# Fitting an antibody to a DUF4031 domain-containing protein

A glutamate sits on a helix at the heart of this site on a DUF4031 domain-containing protein, its charge set among leucines and valines. The binder is an antibody Fv. All structures and binding effects here are computed predictions, and none has been measured.

Target: MAVYVDDMKWPFKGMVMCHMLADTTEELHAMAALLGMERRWVQYPGTPKEHYDIPMQRRVLAVEAGAIEVNWRFVVGLIRSRRDDAT

Starting binder: VH: EVQLQQSGAELVRPGASVKLSCKASGYSFTDSVIHWVKQTPVHGLEWIGAIIVQLGNAVYNQKFKGKATLTADISSTTAYMELRSLTSEDSAVYFCISGLLSGAKDYWGQGTTLTVSS VL: DIVMTQSPSSLAVSAGEKVTLSCKSSQSFSYKDIIQTTLAWYQQKPGLSPTLLIYWASTRASGVPDRFTGSGSGTDFTLTITSVQAEDLAVYYCKQRGKGRTFGGGTKLEIK

Computed backbone of the complex, before any changes:
């Protein structure tokens, strides 16, 4: 059971962003709270795509706190796995 | 040169609380995450939790929720762990660690021995 | 939760012997490359704090002698010490990032 941060990067308001996902909703929101993210910022809540968009500065802290660095192909596989489990 | 200097040994009675300190030097303390680990002969090394220094937010191993509280003081570059409602099961050596527990590089304090005895 | 199991719990060998220490995870982590990128070995000499020996399963940390070799994949990892020396008297821990227990129980190595 883990929290993941991906390597997809895009600019947003002077920052560079990536995605943060987890094996469970509880783990995702616990890491988000640790990073000072507000729960209302979650994307796609209650779905297989549930995640946070986080800036690279927060990504560094997440990794130091135990998040696992993954590529975007891993993230696609995780989302697909969650959809299969829900059907 | 990174150094973590931990507070000295503690001898305390059951039911009390203790606050252990970890003074950091030689790097940007504000930008770091400080981990705490418990060591006993029976259980080896157990991760207690971590604190993000710049935010003051902590995450805990479920086993240690309600037992341990992590704080940090940026002005003194010192991390703290408070252990409450002490029992003999809390007797251990406690380490603070700065850096990534990913294995690339980490820095360990020298350890603080806590003895809880009637 | 993922449990790291080390074996043997202790052993005693003569100087110059080869030893192999085992570290097994209770289940495969969600991705094989992730396990290798997070698996580390620590050496703790008596009275001292742990020091990093091996990270990324097989990469020696700076200053670690060539006699220490990490290997393995999947759920099974080993630390091999060729030609054990007196200074290798220590407890050896494997470590993995994840929920639950992040360290193995340790292997105590004694020199006869």
């Amino acid at each position: 059971m883990a929290v993941y941060v991906d390597d997809m990067k895009w600019p947003f308001k002077g920052m560079v962003m990536c995605h943060m996902l987890a094996d469970t909703t509880e783990e995702l929101h616990a890491m988000a709270a640790l990073l000072g993210m507000e729960r209302r910022w979650v994307q796609y809540p209650g779905t297989p795509k549930e995640h946070y968009d986080i800036p690279m500065q927060r990504r560094v802290l997440a990794v130091e706190a135990g998040a696992i660095e993954v590529n975007w192909r891993f993230v696609v596989g995780l989302i697909r796995s969650r959809r299969d489990d829900a059907t | 040169e990174v150094q973590l200097q931990q507070s000295g040994a503690e001898l305390v009675r059951p039911g009390a609380s203790v606050k252990l300190s970890c003074k950091a030097s030689g790097y940007s303390f504000t930008d770091s995450v400080i981990h705490w680990v418990k060591q006993t002969p029976v259980h080896g090394l157990e991760w207690i939790g971590a604190i993000i220094v710049q935010l003051g937010n902590a995450v805990y191993n479920q086993k240690f929720k309600g037992k341990a509280t992590l704080t940090a003081d940026i002005s003194s570059t010192t991390a703290y762990m408070e252990l409450r409602s002490l029992t003999s099961e809390d007797s251990a050596v406690y380490f603070c660690i700065s850096g990534l527990l990913s294995g690339a590089k980490d820095y360990w304090g020298q350890g603080t021995t806590l003895t809880v005895s009637s | 939760d993922i449990v790291m199991t080390q074996s043997p719990s202790s052993l005693a060998v003569s100087a110059g012997e080869k030893v192999t220490l085992s570290c097994k995870s209770s289940q495969s982590f969600s991705y094989k490359d992730i396990i290798q990128t997070t698996l580390a070995w620590y050496q703790q000499k008596p009275g001292l704090s742990p020091t990093l020996l091996i990270y990324w399963a097989s990469t020696r940390a700076s200053g670690v002698p060539d006699r220490f070799t990490g290997s393995g994949s999947g759920t099974d990892f080993t630390l091999t010490i060729t030609s054990v020396q007196a200074e290798d008297l220590a407890v050896y821990y494997c470590k993995q990032r994840g929920k639950g227990r992040t360290f193995g129980g340790g292997t105590k190595l004694e020199i006869k």

H: and L: mark the binder's heavy and light chains, each numbered sequentially; unprefixed residues belong to the target. Initially, H:Val33 and H:His35 meet that glutamate, Glu64, while CDR-H2 covers Leu34, Leu35 and Leu61, and CDR-L1 lies against Ile68, Val70 and Phe74. Each mutant is built on and compared with the baseline, the best design so far.

## Mutant 1

Problem: Do H:Asp31 to Phe and H:Val33 to Asn at least match the baseline?

Solution: No, the prediction falls far short. These CDR-H1 residues originally graze Leu61 and rest on Glu64, respectively. The mutant has no reliable pose, so contacts cannot explain the loss.

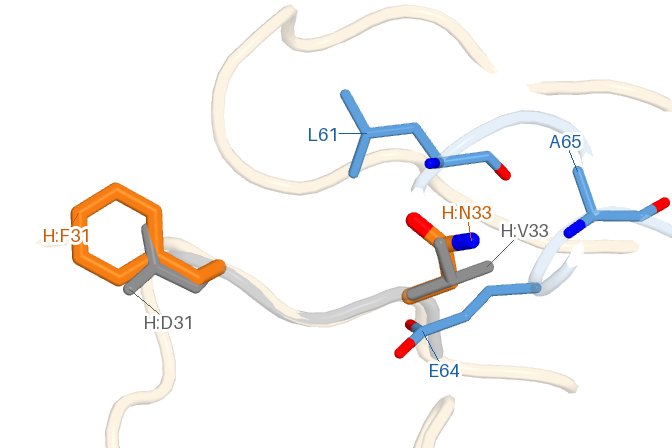
H:Asp31 to Phe and H:Val33 to Asn near Leu61 and Glu64, with old side chains gray, new ones orange and target residues blue. In every panel, a dashed line is a polar contact in that particular model; the description keeps to bonds found in a majority of the models.

## Mutant 2

Problem: Is binding stronger or weaker with H:Ile52 to Met and L:Ser30 to Val?

Solution: Much weaker, as modelled. H:Ile52 normally nestles against Leu34 and Leu61, while L:Ser30 brushes Tyr4 and Phe74. No trustworthy pose emerges to show which swap matters.

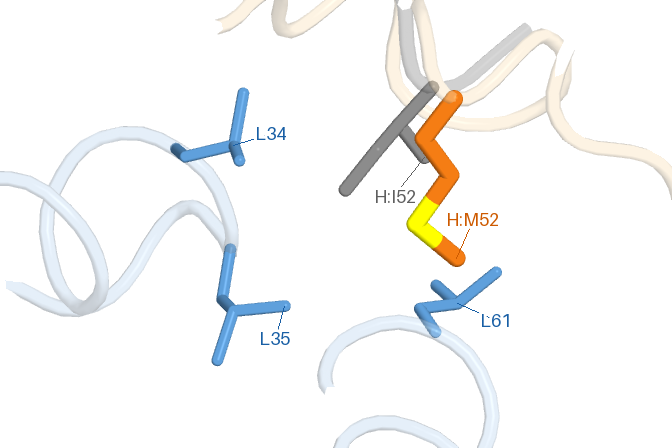
H:Ile52 to Met beside Leu34, Leu35 and Leu61.

## Mutant 3

Problem: Is L:Ile35 to Leu likely to hurt the interaction?

Solution: No, it is predicted to help. In CDR-L1, isoleucine makes no lasting target contact. Leucine lies against Glu69 and Val70 and forms a backbone-to-backbone hydrogen bond with Glu69. The loop apparently settles better along the target's strand. L:Arg101 also gains a hydrogen bond to Ala65's backbone. This becomes the baseline.

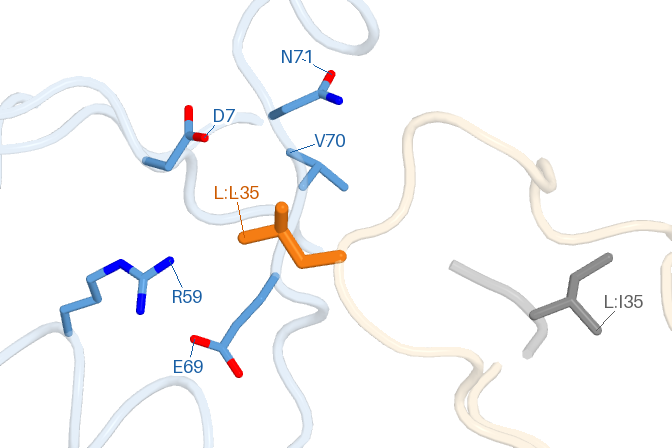
L:Ile35 to Leu beside Glu69, Val70 and Asn71.

## Mutant 4

Problem: Do L:Ser30 to Tyr and L:Ile34 to Phe qualify as an improvement?

Solution: They don't; predicted binding drops sharply. L:Tyr30, like the serine, finds no steady partner. L:Phe34 keeps Phe74 but trades Ile68 for Val70, and L:Phe29 gains Tyr4. The added rings may disturb the loop's fit.

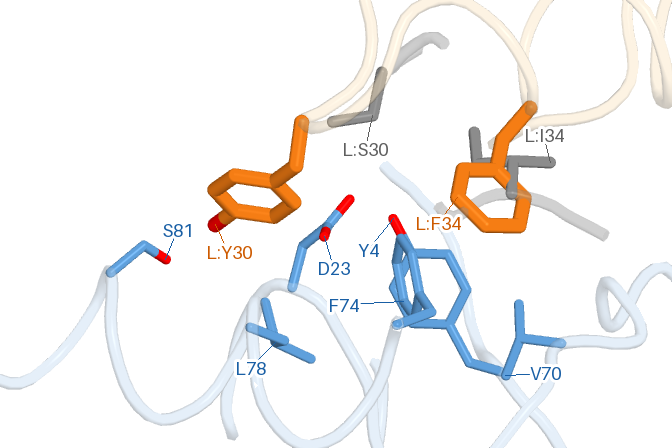
L:Ile34 to Phe and L:Ser30 to Tyr near Tyr4, Val70 and Phe74.

## Mutant 5

Problem: Do H:Leu55 to Gln and L:Arg101 to Gly raise binding?

Solution: No, they lower it greatly in the prediction. The baseline has H:Leu55 against Leu35 and L:Arg101 bonded to Ala65's backbone. Glutamine is less greasy and glycine has no side chain to offer, but without a dependable pose the cause stays uncertain.

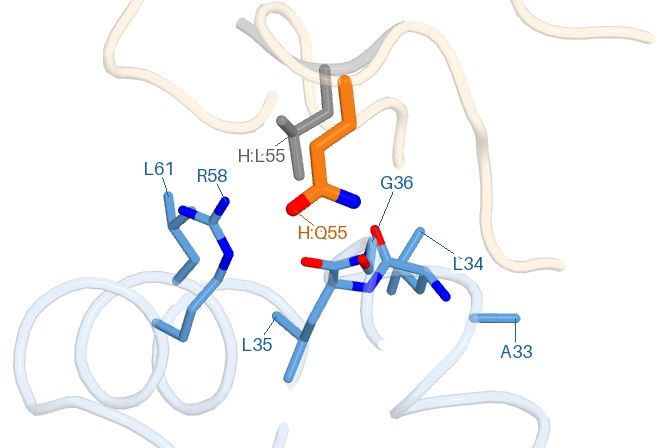
H:Leu55 to Gln near Leu35, Gly36 and Arg58.

## Mutant 6

Problem: Would L:Phe29 to Leu and L:Asp33 to Gly strengthen the grip?

Solution: Yes, the modelled grip strengthens. L:Leu29 gives up Ile68, and L:Gly33 sheds its packing on Asn71 and Phe74 while keeping the backbone bond to Asn71. L:Ile34 also leaves Phe74.

Meanwhile, L:Leu35 reaches Asp7, H:His35 moves its hydrogen bond from Glu64's backbone to its side chain, and L:Arg101 bonds to that backbone. Smaller residues may let the binder seat better. Both swaps join the baseline.

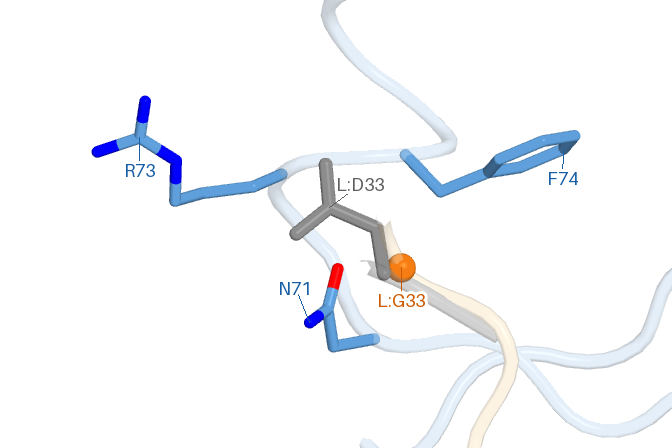
L:Asp33 to Gly beside Asn71, Arg73 and Phe74.

## Mutant 7

Problem: Do L:Gly33 to Glu and L:Lys99 to Glu equal the baseline or better?

Solution: No, the computed result falls well below it. L:Glu33 keeps the backbone bond and adds contact with Asn71, Arg73 and Phe74. In CDR-L3, L:Lys99 rests on Met1, whereas its replacement sits near Glu27. Repulsion between those negative charges plausibly contributes.

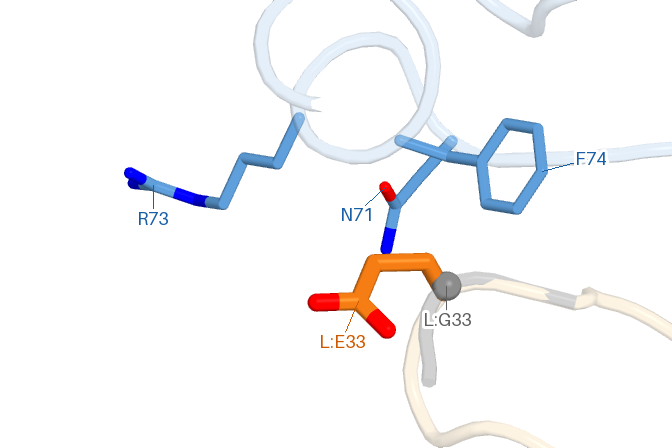
L:Gly33 to Glu beside Asn71, Arg73 and Phe74.

## Mutant 8

Problem: Do H:Ile52 to Met and L:Gly98 to Glu make a stronger or weaker binder?

Solution: A far weaker one is predicted. Methionine retains Leu34 and Leu61 and adds Leu35, while L:Glu98 merely grazes Ile68, as glycine does. These contacts do not explain the drop.

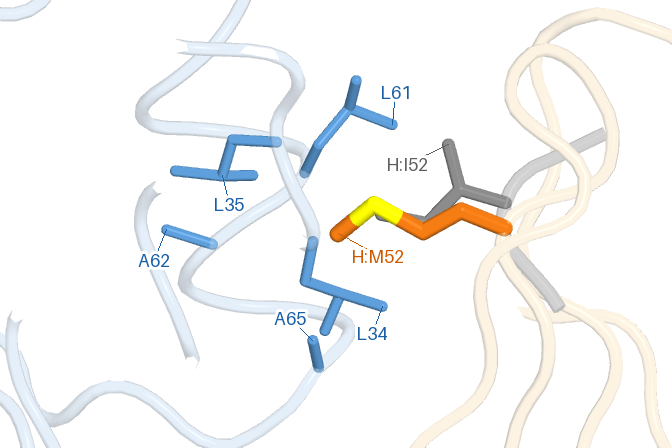
H:Ile52 to Met among Leu34, Leu35 and Leu61.

## Mutant 9

Problem: Are H:Ile52 to Phe and L:Ile34 to Leu likely to harm binding?

Solution: Yes, severe harm is expected. H:Phe52 keeps both target leucines and reaches Ala65, while L:Leu34 loosens to a light touch on Ile68 and Glu69. The ring may be too bulky here.

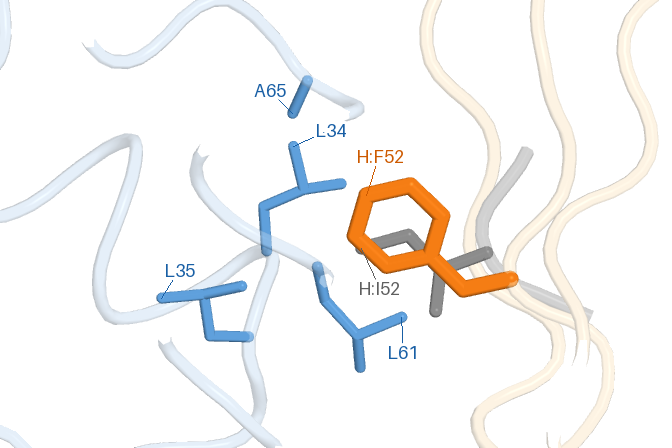
H:Ile52 to Phe beside Leu34, Leu61 and Ala65.

## Mutant 10

Problem: Do H:Ile52 to Gly and L:Gly98 to Glu count as a gain?

Solution: They don't; computed binding falls steeply. H:Gly52 loses Leu61 and scarcely reaches Leu34, and L:Glu98 only skims Ala2 and Ile68. H:Leu55 leaves Leu35, H:Asn57 loses its bond to Leu34's backbone, and H:His35 returns to Glu64's backbone. Removing the side chain probably loosens CDR-H2, though L:Glu98 could share the blame.

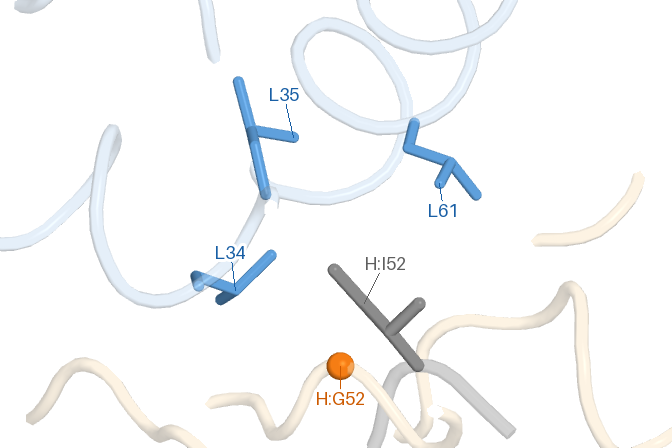
H:Ile52 to Gly beside Leu34, Leu35 and Leu61.

## Mutant 11

Problem: Is binding raised by L:Gly33 to His and L:Gly98 to Thr?

Solution: No, predicted binding is lower. Histidine preserves the backbone bond, adds another hydrogen bond to Asn71 and leans on Arg73 and Phe74. Threonine only brushes Gly66 and Ile68. Extra contact evidently guarantees nothing; either glycine may supply useful room or flexibility.

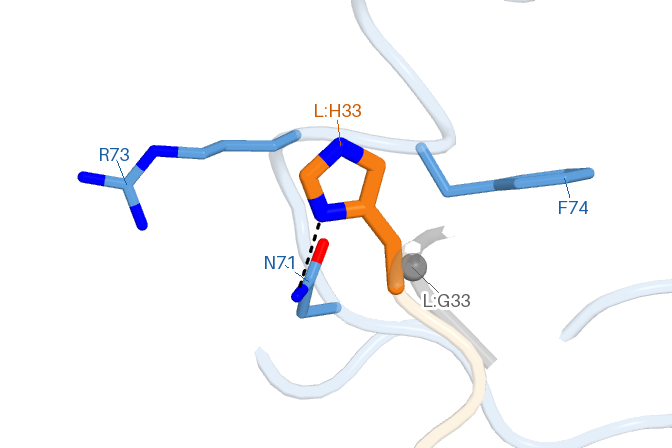
L:Gly33 to His beside Asn71, Arg73 and Phe74.

## Mutant 12

Problem: Would L:Ile34 to Lys and L:Leu35 to Gln tighten the hold?

Solution: No, the predicted hold weakens greatly. The original pair covers Asp7 and the stretch from Ile68 to Asn71. Polar replacements probably suit Ile68 and Val70 poorly, although no credible pose is available to check.

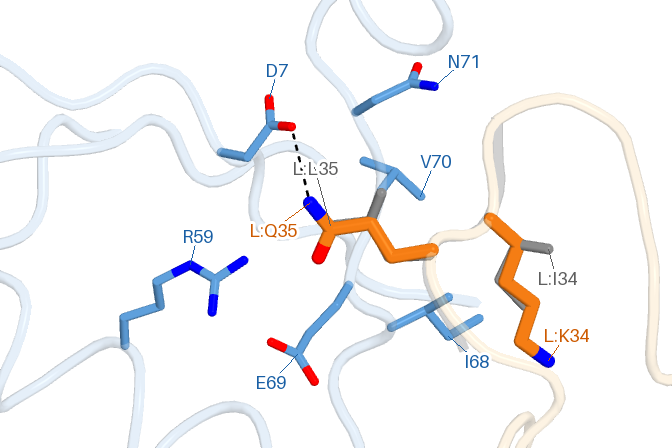
L:Ile34 to Lys and L:Leu35 to Gln near Ile68, Glu69 and Val70.

## Mutant 13

Problem: Do L:Ile34 to Leu and L:Arg97 to Lys keep up with the baseline?

Solution: Yes, they roughly match it in the prediction, but are not adopted. Leucine's contact with Ile68 is again faint, and lysine loses arginine's hydrogen bond to Val63's backbone. Neither contact seems essential, which points to H:Phe52 as the likelier problem in mutant 9.

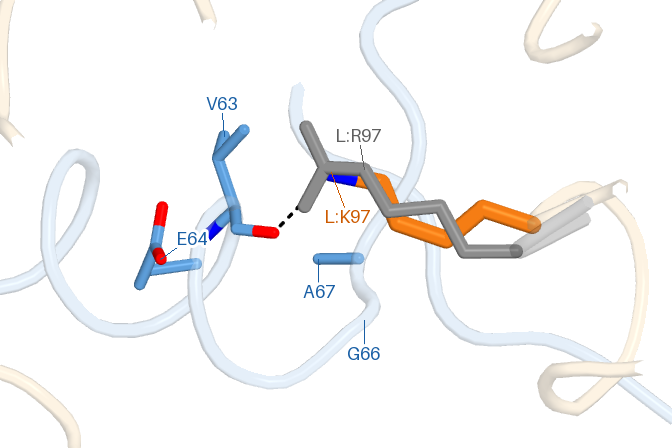
L:Arg97 to Lys near Val63, Glu64 and Gly66.

## Mutant 14

Problem: Is the grip stronger or weaker with H:Val33 to Asp and H:Leu55 to Lys?

Solution: Much weaker, by computation. H:Asp33 leaves Glu64 for Gln57 and a salt bridge with Arg58, while H:Lys55 trades Leu35 and Arg58 for Gly36. The pose shifts: H:His35 loses Glu64, and H:Ile52 and H:Asn57 stop packing against Leu34. The new salt bridge apparently cannot compensate.

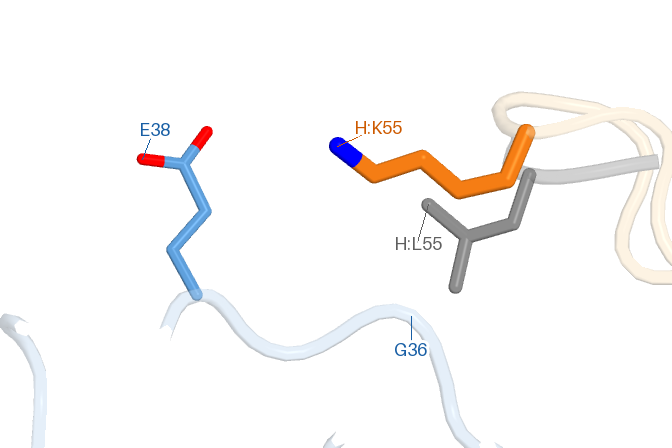
H:Leu55 to Lys near Gly36 and Glu38.

## Mutant 15

Problem: Might H:Leu101 to Asn and L:Leu35 to Ile hurt the interaction?

Solution: No, predicted binding stays about level. In CDR-H3, H:Asn101 exchanges Val60 for a hydrogen bond to Glu64's backbone. H:His35 also shifts to that backbone, and L:Arg101 lets go of it. L:Ile35 loses Asp7 but holds the strand, so leucine's earlier advantage may depend on context. The baseline stands.

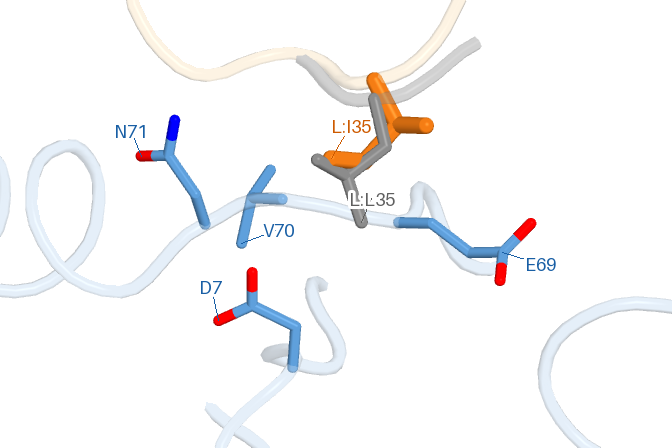
L:Leu35 to Ile beside Asp7, Glu69 and Val70.

## Mutant 16

Problem: Do H:Leu55 to Phe and L:Gln36 to His qualify as an advance?

Solution: They do; predicted binding goes up. Phenylalanine keeps Leu35 and exchanges Arg58 for Gly36, while histidine grazes Glu69, where glutamine has no steady contact. A flat hydrophobic ring may cover the helix end better, though neither swap is tested alone. Both are kept.

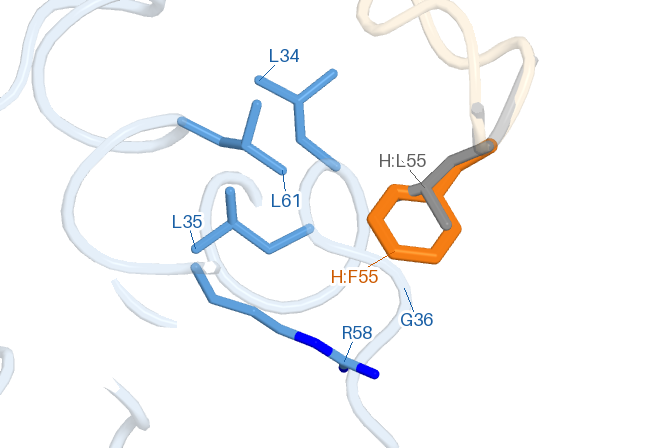
H:Leu55 to Phe near Leu35, Gly36 and Arg58.

## What the predictions favor

The best design combines H:Phe55, L:Leu29, L:Gly33, L:Leu35 and L:His36. It has a confidently modelled interface and is predicted to bind far better than the start.

Final binder: VH: EVQLQQSGAELVRPGASVKLSCKASGYSFTDSVIHWVKQTPVHGLEWIGAIIVQFGNAVYNQKFKGKATLTADISSTTAYMELRSLTSEDSAVYFCISGLLSGAKDYWGQGTTLTVSS VL: DIVMTQSPSSLAVSAGEKVTLSCKSSQSLSYKGILHTTLAWYQQKPGLSPTLLIYWASTRASGVPDRFTGSGSGTDFTLTITSVQAEDLAVYYCKQRGKGRTFGGGTKLEIK

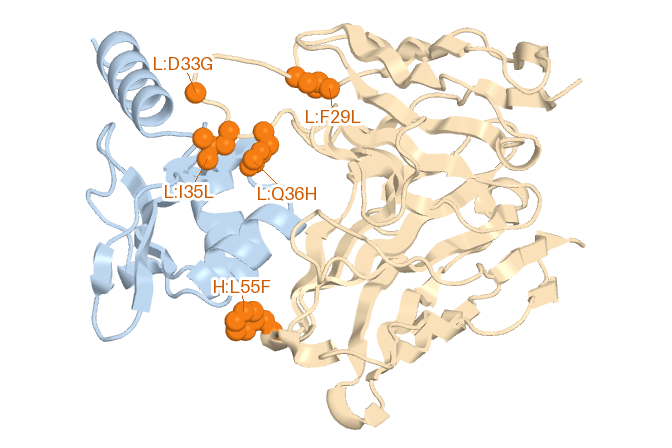
The final complex, with the target pale blue, the binder pale orange and changed side chains as orange spheres.

Over Leu34, Leu35 and Leu61, the predictions favor hydrophobic cover from H:Ile52, H:Phe55 and H:Val59, with H:Asn57 bonding to the backbone of Ala33 and Leu34. At Glu64, they favor H:Val33 for packing and H:His35 and L:Arg101 for hydrogen bonds.

In CDR-L1, they favor backbone bonds from L:Gly33 to Asn71 and from L:Leu35 to Glu69, aliphatic side chains at L:34 and L:35, and L:Tyr31 against Phe74.

They discourage replacing H:Ile52, enlarging L:Gly33 or L:Gly98, placing an acid near Glu27, and putting polar residues at H:33, H:55, L:34 or L:35. Each warning comes from paired swaps, so individual blame remains an inference.